Interviewer: Which surface of the target does the binder cover?

Designer: A patch of GrpE from Lactobacillaceae, where a helix rich in charged residues lies beside strands bearing hydrophobic side chains and glutamines. All structures and binding effects here are computed by a model, not measured.

Interviewer: The target sequence is: MEAERDELSDKYIRAQAEIVNMRRRNEKEQASLIKYDGQKLAKAILPALDNLERALAVESASEQLLKGVEMVQTDLLKALKENHVAEIEAEGQAFDPNMHQAVQTVPADDDHPADTVVQVLQKGYILKDRVLRPAMVIVAQ

The starting binder, a nanobody numbered sequentially along its chain, is: QVQLQESGGGLVQPGGSLRLSCAASGTNVSYNALGWYRQAPGKERELVASITLRNKTWYAESVEGRFTISRDNVKNTLYLQMNSLKPEDTAMYYCRDFFGDSWGQGTQVTVSS

Co-folded model of the target and the binder:
């Protein structure tokens, strides 16, 4: 009777510890899901942002059409910003391999010191502290 | 699969002009960042001009003011207009698709008197 009670008490204490560990892990997972909610969708939208940029560069398009496309781009960027998706700063900045992907280097000059971004070939985006897509850049060396 | 084919090279006198073409297939030049490179004998390949999705251009100092990069979305073709050519512009010229990391086979430009 006393040995069986002690064994059941040990099992009860271990089960309580497992419940605490499960809750702690579940709270961490929920916090991560909430923090990065919409990451997959935001990343999937980035090609559409690229296409809007191309459309705005068309010189022969009507002024009314260009204005309408610009409003769509502005609204989309605003919605992304309100949901903590921001453009990665790249042009004229120091090269940062965590934020930028260098696909070409060019010689440094007076306007572009070594280890700075010369040109942004494709814009990058970040969700809070998580890079969705790095900026694709040309870097001075 | 992306394929790039350069053409328009040739022999030209100093001060002359040439227009290089890069015909693309398997990619759309309107949705891409593209560049022109050159490689002179005994030298490393260098970028001379690039163009972004929004038509923002960059030029190497040695060609700025003389070369113009452009594209024709209907013909799916990248161009390099080369004016005021100098003997030092003699090289094999290549186009590159930065997104797909693809290259053409090149076209020879020779500037000599």
């Amino acid at each position: 009777m006393e040995a069986e009670r002690d064994e059941l008490s040990d099992k009860y204490i271990r089960a309580q510890a497992e419940i605490v560990n499960m809750r702690r892990r579940n709270e961490k997972e929920q916090a991560s899901l909430i923090k990065y909610d919409g990451q997959k969708l935001a990343k999937a939208i980035l090609p559409a942002l690229d296409n809007l940029e191309r459309a705005l560069a068309v010189e022969s398009a009507s002024e009314q059409l260009l204005k309408g496309v610009e409003m769509v781009q502005t609204d989309l960027l605003k919605a992304l910003k309100e949901n903590h998706v921001a453009e990665i700063e790249a042009e004229g900045q120091a090269f940062d391999p965590n934020m930028h992907q260098a696909v070409q280097t060019v010689p440094a000059d007076d306007d572009h010191p070594a280890d700075t971004v010369v040109q942004v070939l494709q814009k990058g985006y970040i969700l809070k502290d998580r890079v969705l897509r790095p900026a694709m850049v040309i870097v001075a060396q | 699969q992306v394929q790039l084919q350069e053409s328009g090279g040739g022999l030209v006198q100093p001060g002359g002009s040439l227009r290089l073409s890069c015909a693309a297939s398997g990619t759309n030049v309107s949705y891409n960042a593209l560049g022109w490179y050159r490689q002179a004998p005994g030298k490393e390949r260098e970028l001379v001009a690039s163009i972004t999705l929004r038509n923002k251009t960059w030029y190497a100092e040695s060609v700025e003011g003389r070369f113009t990069i452009s594209r024709d979305n209907v013909k799916n073709t990248l161009y390099l207009q080369m004016n005021s050519l100098k003997p030092e512009d003699t090289a094999m010229y290549y186009c590159r698709d930065f997104f797909g990391d693809s290259w053409g086979q090149g076209t020879q430009v020779t500037v000599s008197s």

The first round tries binder mutations p.Thr52Glu/p.Phe99Trp. Are they predicted to strengthen or weaken binding?

Designer: Thr52 in CDR2 rests against target Gln119, and Phe99 in CDR3 against target Leu121, Gln122 and Met136. Predicted binding stays about the same, so the start remains the running best. Glu52 still meets Gln119, while Trp99 touches Gln122 and hydrogen-bonds to Leu121's backbone, perhaps trading packing for a polar contact.

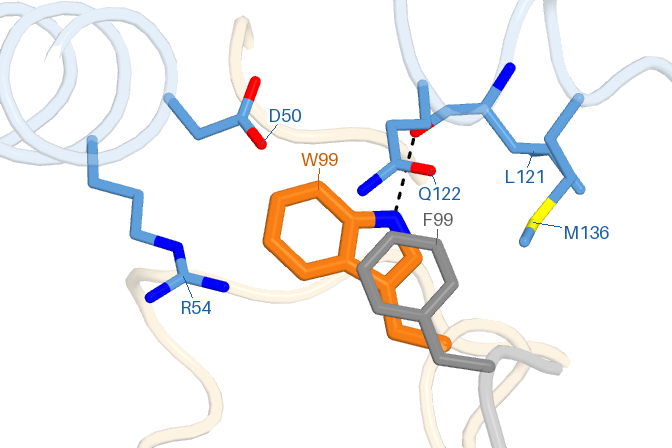
p.Phe99Trp near target Leu121, Gln122 and Met136, with the old side chain gray, the new orange and target residues blue. Here and below, any dashes link polar atoms that lie close in one sampled model; only those that persist from model to model count as bonds in the text.

Interviewer: With p.Asn28Asp/p.Phe99Trp, would you expect a stronger or weaker binder?

Designer: Asn28 in CDR1 has no lasting target contact, and Phe99 sits as before. The prediction is comparable, so neither mutation is kept. Asp28 also stays clear, while Trp99 reaches target Asp50 and Gln122 and bonds to Leu121's backbone, with no apparent net gain.

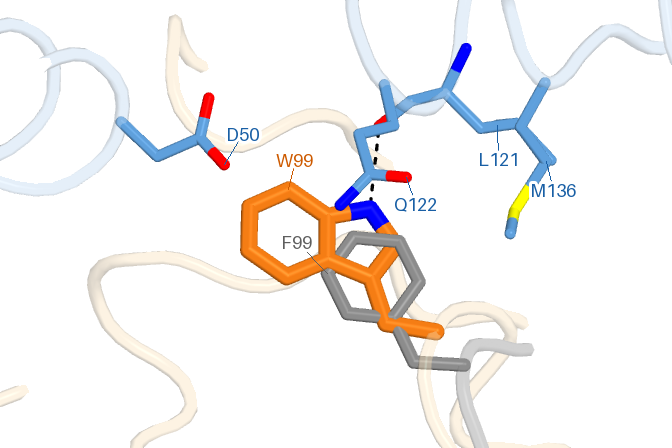
p.Phe99Trp with target Asp50, Leu121, Gln122 and Met136.

Interviewer: Would p.Ser50Ile/p.Arg54Met/p.Lys56Leu tighten or loosen the grip?

Designer: In CDR2, Ser50 hydrogen-bonds to target Gln119, and the binder's Arg54 lies against target Glu53. Lys56 forms a salt bridge with target Glu91 and a backbone hydrogen bond to Gln119. The modelled grip loosens greatly, and no reliable pose emerges. Hydrophobic replacements probably leave those polar partners unsatisfied.

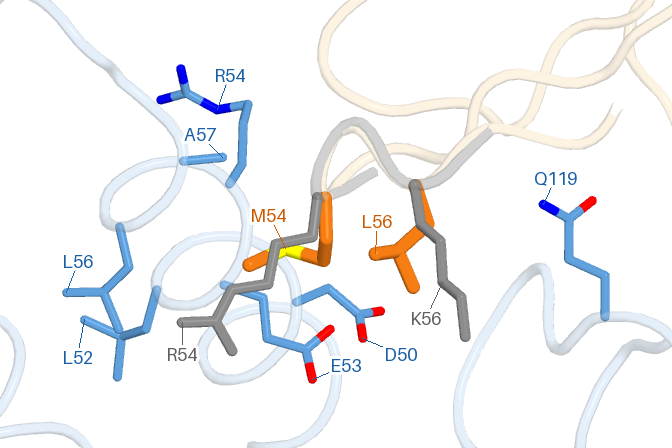
p.Arg54Met/p.Lys56Leu overlaid on the earlier pose, near target Glu53 and Gln119.

Interviewer: Is binding impaired by p.Thr52Ser/p.Phe99Trp?

Designer: These again replace the threonine against target Gln119 and the phenylalanine against Leu121, Gln122 and Met136. Yes, predicted binding is impaired. Ser52 only grazes the strand, and Trp99 touches Gln122 and Met136 without its hydrogen bond. Since Trp99 is tolerated with other partners, serine is the likelier cause, perhaps because it fills less space.

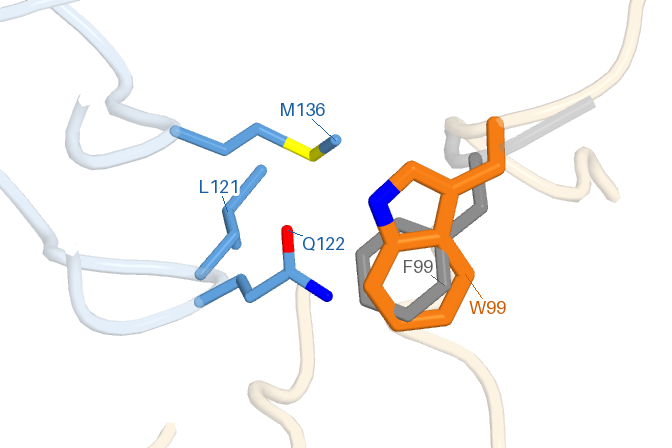
p.Phe99Trp with target Leu121, Gln122 and Met136.

Interviewer: Which way does binding move with p.Trp58Asp/p.Arg96Ser?

Designer: Trp58 in CDR2 covers target Val106 and Val118, while Arg96 in CDR3 hydrogen-bonds to target Gln104 and Val103's backbone. Predicted binding moves sharply downward, leaving the pose uncertain. Aspartate is a poor match for valines, and serine probably cannot reach arginine's partners, so either could be responsible.

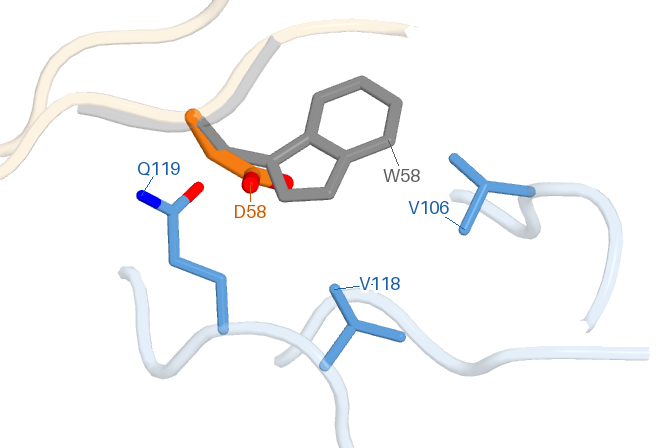
p.Trp58Asp overlaid on the earlier pose, beside target Val106 and Val118.

Interviewer: Would p.Ser50Asp/p.Arg54Ser/p.Trp58Tyr mature affinity?

Designer: These binder residues contact target Gln119, Glu53 and the valine pair, respectively. No, predicted affinity erodes badly, and the model cannot place the binder convincingly. Tyrosine keeps an aromatic ring but offers less surface, and the loop becomes more negative near acidic target residues. Both may matter.

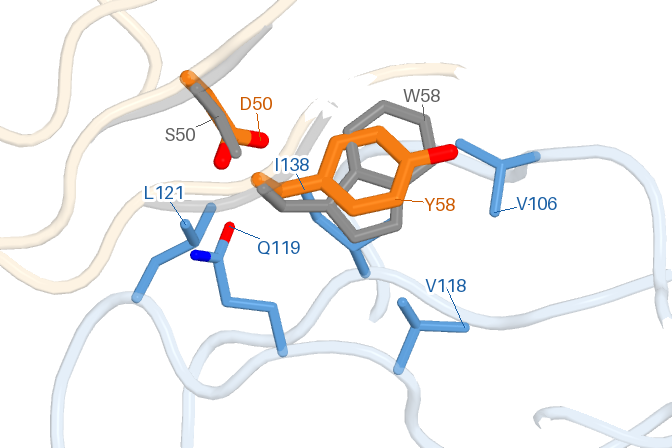
p.Trp58Tyr/p.Ser50Asp overlaid on the earlier pose, near target Val106, Val118 and Gln119.

Interviewer: Is p.Ser50Thr/p.Phe98Gly predicted to strengthen or weaken binding?

Designer: Ser50 bonds to target Gln119, and Phe98 in CDR3 leans on target Leu121. They are predicted to weaken it greatly, with no dependable pose. Threonine retains a hydroxyl, whereas glycine removes a whole ring, so I suspect lost hydrophobic packing, though the effects aren't separated.

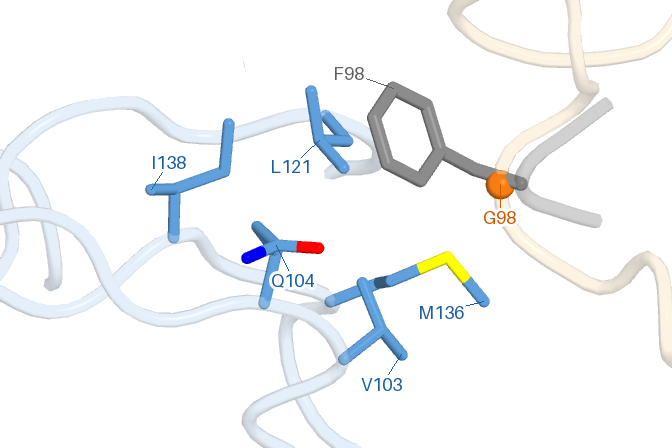
p.Phe98Gly overlaid on the earlier pose, near target Val103, Gln104 and Leu121.

Interviewer: Would p.Ser30Tyr/p.Thr52Leu make a stronger or weaker binder?

Designer: Ser30 in CDR1 just brushes the target's Arg54, and Thr52 meets target Gln119. Much weaker, the model predicts, without settling on a pose. Tyrosine may crowd the helix, or leucine may suit its polar neighbour poorly.

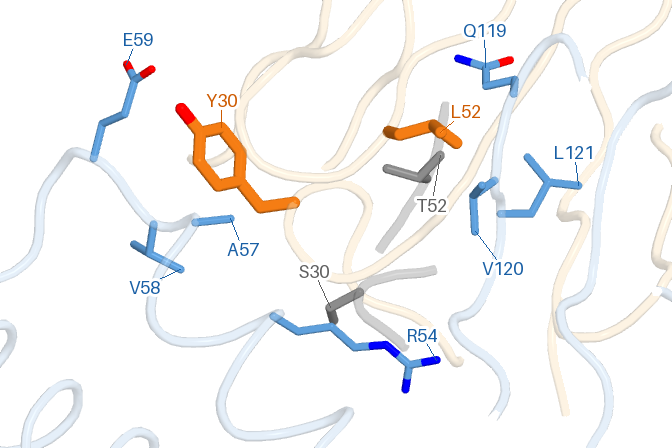
p.Thr52Leu/p.Ser30Tyr with target Arg54, Ala57 and Gln119.

Interviewer: Would p.Ser50Pro/p.Arg96Lys/p.Phe99Leu tighten or loosen the grip?

Designer: Ser50 and Arg96 supply hydrogen bonds to the target strands, and Phe99 covers target Leu121, Gln122 and Met136. The predicted grip is far looser, and the placement unreliable. Proline may distort the binder's backbone, lysine offers fewer hydrogen-bond donors, and leucine has less surface. None can be singled out.

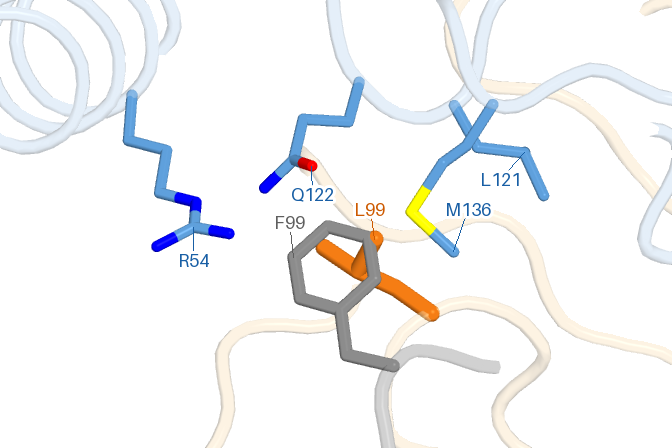
p.Phe99Leu with target Arg54, Leu121, Gln122 and Met136.

Interviewer: Is binding impaired by p.Tyr31Leu/p.Asn55Lys?

Designer: Tyr31 in CDR1 lies against target Arg54, while Asn55 in CDR2 skims target Ala57. Not at all: predicted binding is enhanced, and this becomes the running best. Lys55 forms a salt bridge with target Glu59, and Leu31 makes a backbone hydrogen bond to Arg54. Binder Ser30 now bonds to that arginine too, while binder Leu53 and Asn73 engage Ala57. Charge pairing and a closer fit to the helix plausibly both contribute.

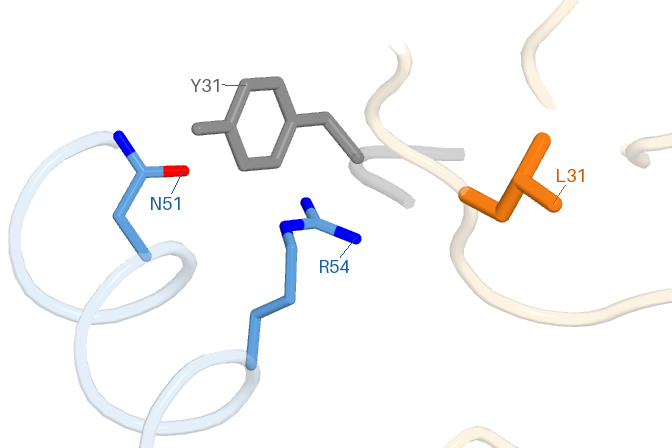
p.Tyr31Leu beside target Asn51 and Arg54.

Interviewer: Which way does binding move with p.Ser30Glu/p.Phe98Asp?

Designer: In the running best, Ser30 hydrogen-bonds to target Arg54, and Phe98 contacts target Gln104 and Leu121. Steeply downward in the prediction, with no trustworthy pose. Glutamate could in principle pair with arginine, but putting a charge against Leu121 is probably costly.

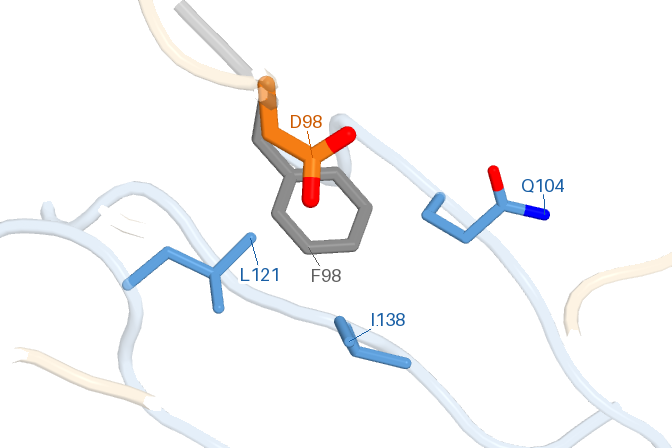
p.Phe98Asp overlaid on the earlier pose, near target Gln104, Leu121 and Ile138.

Interviewer: Would p.Asn28Asp/p.Phe99Trp mature affinity on this background?

Designer: Asn28 still lacks a steady partner, and Phe99 still covers target Leu121, Gln122 and Met136. Yes, predicted affinity matures, giving a new running best. Trp99 touches target Asp50 and Gln122 and bonds to Leu121's backbone, while Asp28 stays unengaged. Those contacts match the second round, so they don't explain the difference. Binder Asn32, however, gains a hydrogen bond to target Arg54, suggesting that the pair's value depends on how CDR1 sits.

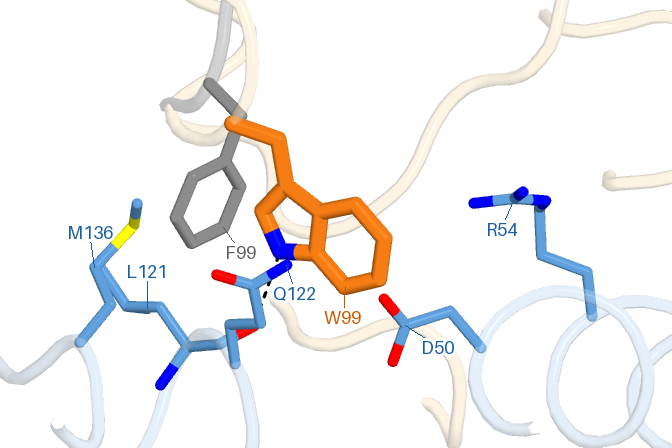
p.Phe99Trp with target Asp50, Arg54, Leu121 and Gln122.

Interviewer: Is p.Thr52Glu/p.Leu53Ile predicted to strengthen or weaken binding?

Designer: Thr52 now only grazes target Gln119 and Val120, while Leu53 in CDR2 nestles against target Glu53, Arg54 and Ala57. They are predicted to weaken it greatly. Glu52 stays peripheral, and Ile53 keeps only Glu53. Binder Leu31 gains packing against Arg54, but the hydrogen bonds from binder Asn32 and Asn73 disappear. Isoleucine's earlier branch point may shift the fit along the helix in this setting.

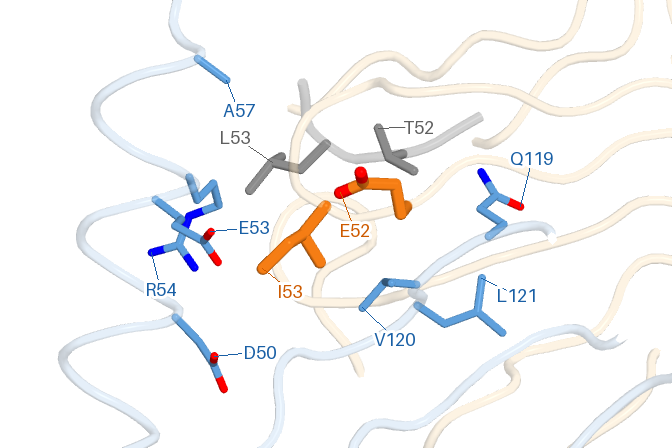
p.Leu53Ile/p.Thr52Glu with target Glu53, Arg54, Ala57 and Gln119.

Interviewer: Would p.Trp58Lys/p.Trp99Asn make a stronger or weaker binder?

Designer: Trp58 covers target Val106 and Val118, and Trp99 contacts target Asp50, Gln122 and Leu121's backbone. I expect a far weaker one, and the model finds no secure pose. Replacing both broad rings with polar side chains probably strips away too much packing.

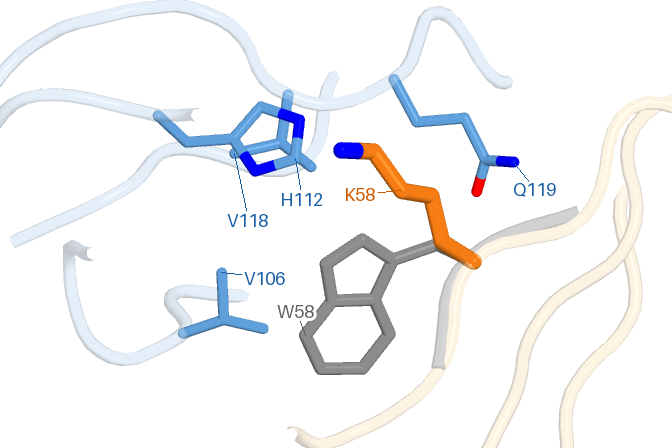
p.Trp58Lys overlaid on the earlier pose, near target Val106, His112 and Val118.

Interviewer: Would p.Asn32Ser/p.Thr52Glu/p.Leu53Ile tighten or loosen the grip?

Designer: Asn32 in CDR1 touches and hydrogen-bonds to target Arg54, Thr52 grazes the strand, and Leu53 lies along the helix. The predicted grip tightens, and all three mutations join the running best. Ser32 has no steady contact, Glu52 remains peripheral, and Ile53 meets Arg54. Binder Asn73 loses its bond, but Asp28 now forms a salt bridge with Arg54, and Leu31 settles against target Asp50 and Asn51. Only Ser32 distinguishes this from round thirteen, so it makes the difference here, perhaps by giving its neighbours room around the arginine.

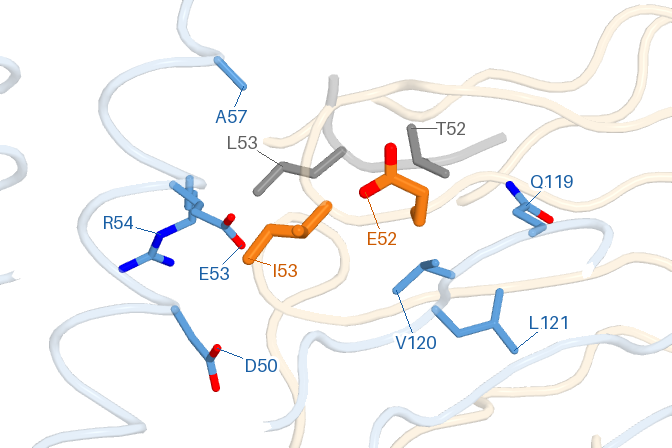
p.Leu53Ile/p.Thr52Glu with target Asp50, Glu53, Arg54 and Gln119.

Interviewer: Is binding impaired by p.Trp58Phe/p.Trp99Phe?

Designer: Trp58 covers the target's valine pair, while Trp99 touches target Asp50, Gln122 and Met136 and bonds to Leu121's backbone. Yes, predicted binding is severely impaired. Phe58 keeps the valines and adds target His112, but Phe99 loses Asp50 and the hydrogen bond, having no ring nitrogen to donate one. Binder Asp28's salt bridge also goes, and Ile53 shifts from target Arg54 to Asp50. The smaller rings may reseat the whole binder.

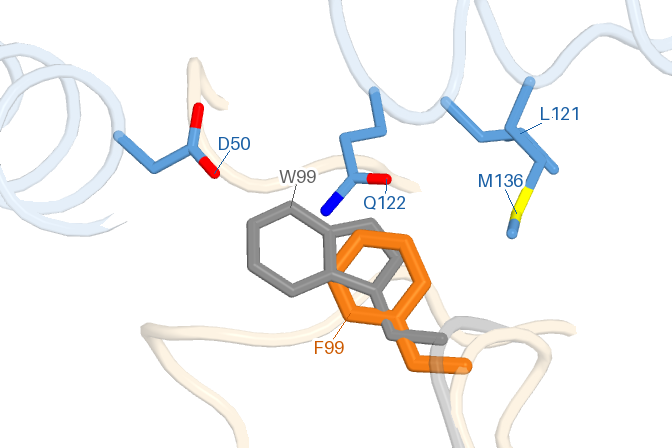
p.Trp99Phe with target Asp50, Leu121, Gln122 and Met136.

Interviewer: Which design comes out best overall?

Designer: The one from round fifteen, carrying p.Asn28Asp/p.Tyr31Leu/p.Asn32Ser/p.Thr52Glu/p.Leu53Ile/p.Asn55Lys/p.Phe99Trp. Its predicted binding is far better than the start's, with moderate confidence in the interface.

Its sequence is: QVQLQESGGGLVQPGGSLRLSCAASGTDVSLSALGWYRQAPGKERELVASIEIRKKTWYAESVEGRFTISRDNVKNTLYLQMNSLKPEDTAMYYCRDFWGDSWGQGTQVTVSS

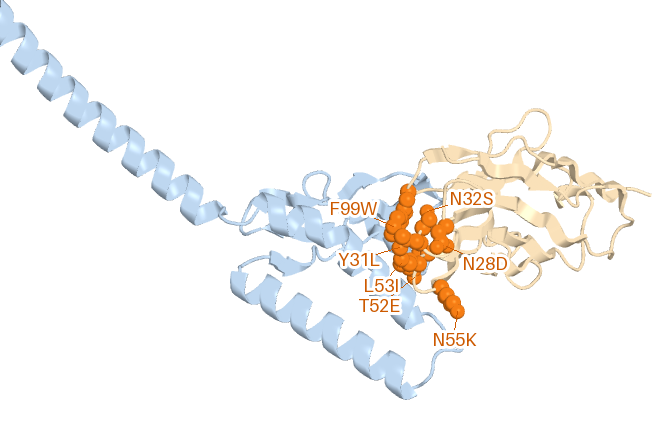
The final complex, target pale blue and binder pale orange, with side chains that differ from the start as orange spheres.

Interviewer: What does this target want from a binder?

Designer: On the strands, the predictions favor broad aromatic side chains: binder Trp58 over target Val106 and Val118, Phe98 against Val103 and Leu121, and Trp99 against Gln122 and Met136, bonding to Leu121's backbone. They also favor retaining the hydrogen bonds from binder Ser50 to target Gln119, Arg96 to Val103's backbone, and framework Tyr37 to Gln104.

Around the helix, they favor complementary charges and compact packing. Binder Asp28, Ser30, Leu31 and Ile53 surround target Arg54, helped by a small serine at binder position 32. Binder Lys55 and Lys56 pair with target Glu59 and Glu91.

They disfavor shrinking or charging the aromatic anchors and making CDR2's polar contacts hydrophobic. Those lessons come from combined mutations, so individual blame stays uncertain, and a pair that looks neutral or harmful on one background can be part of a predicted gain on another.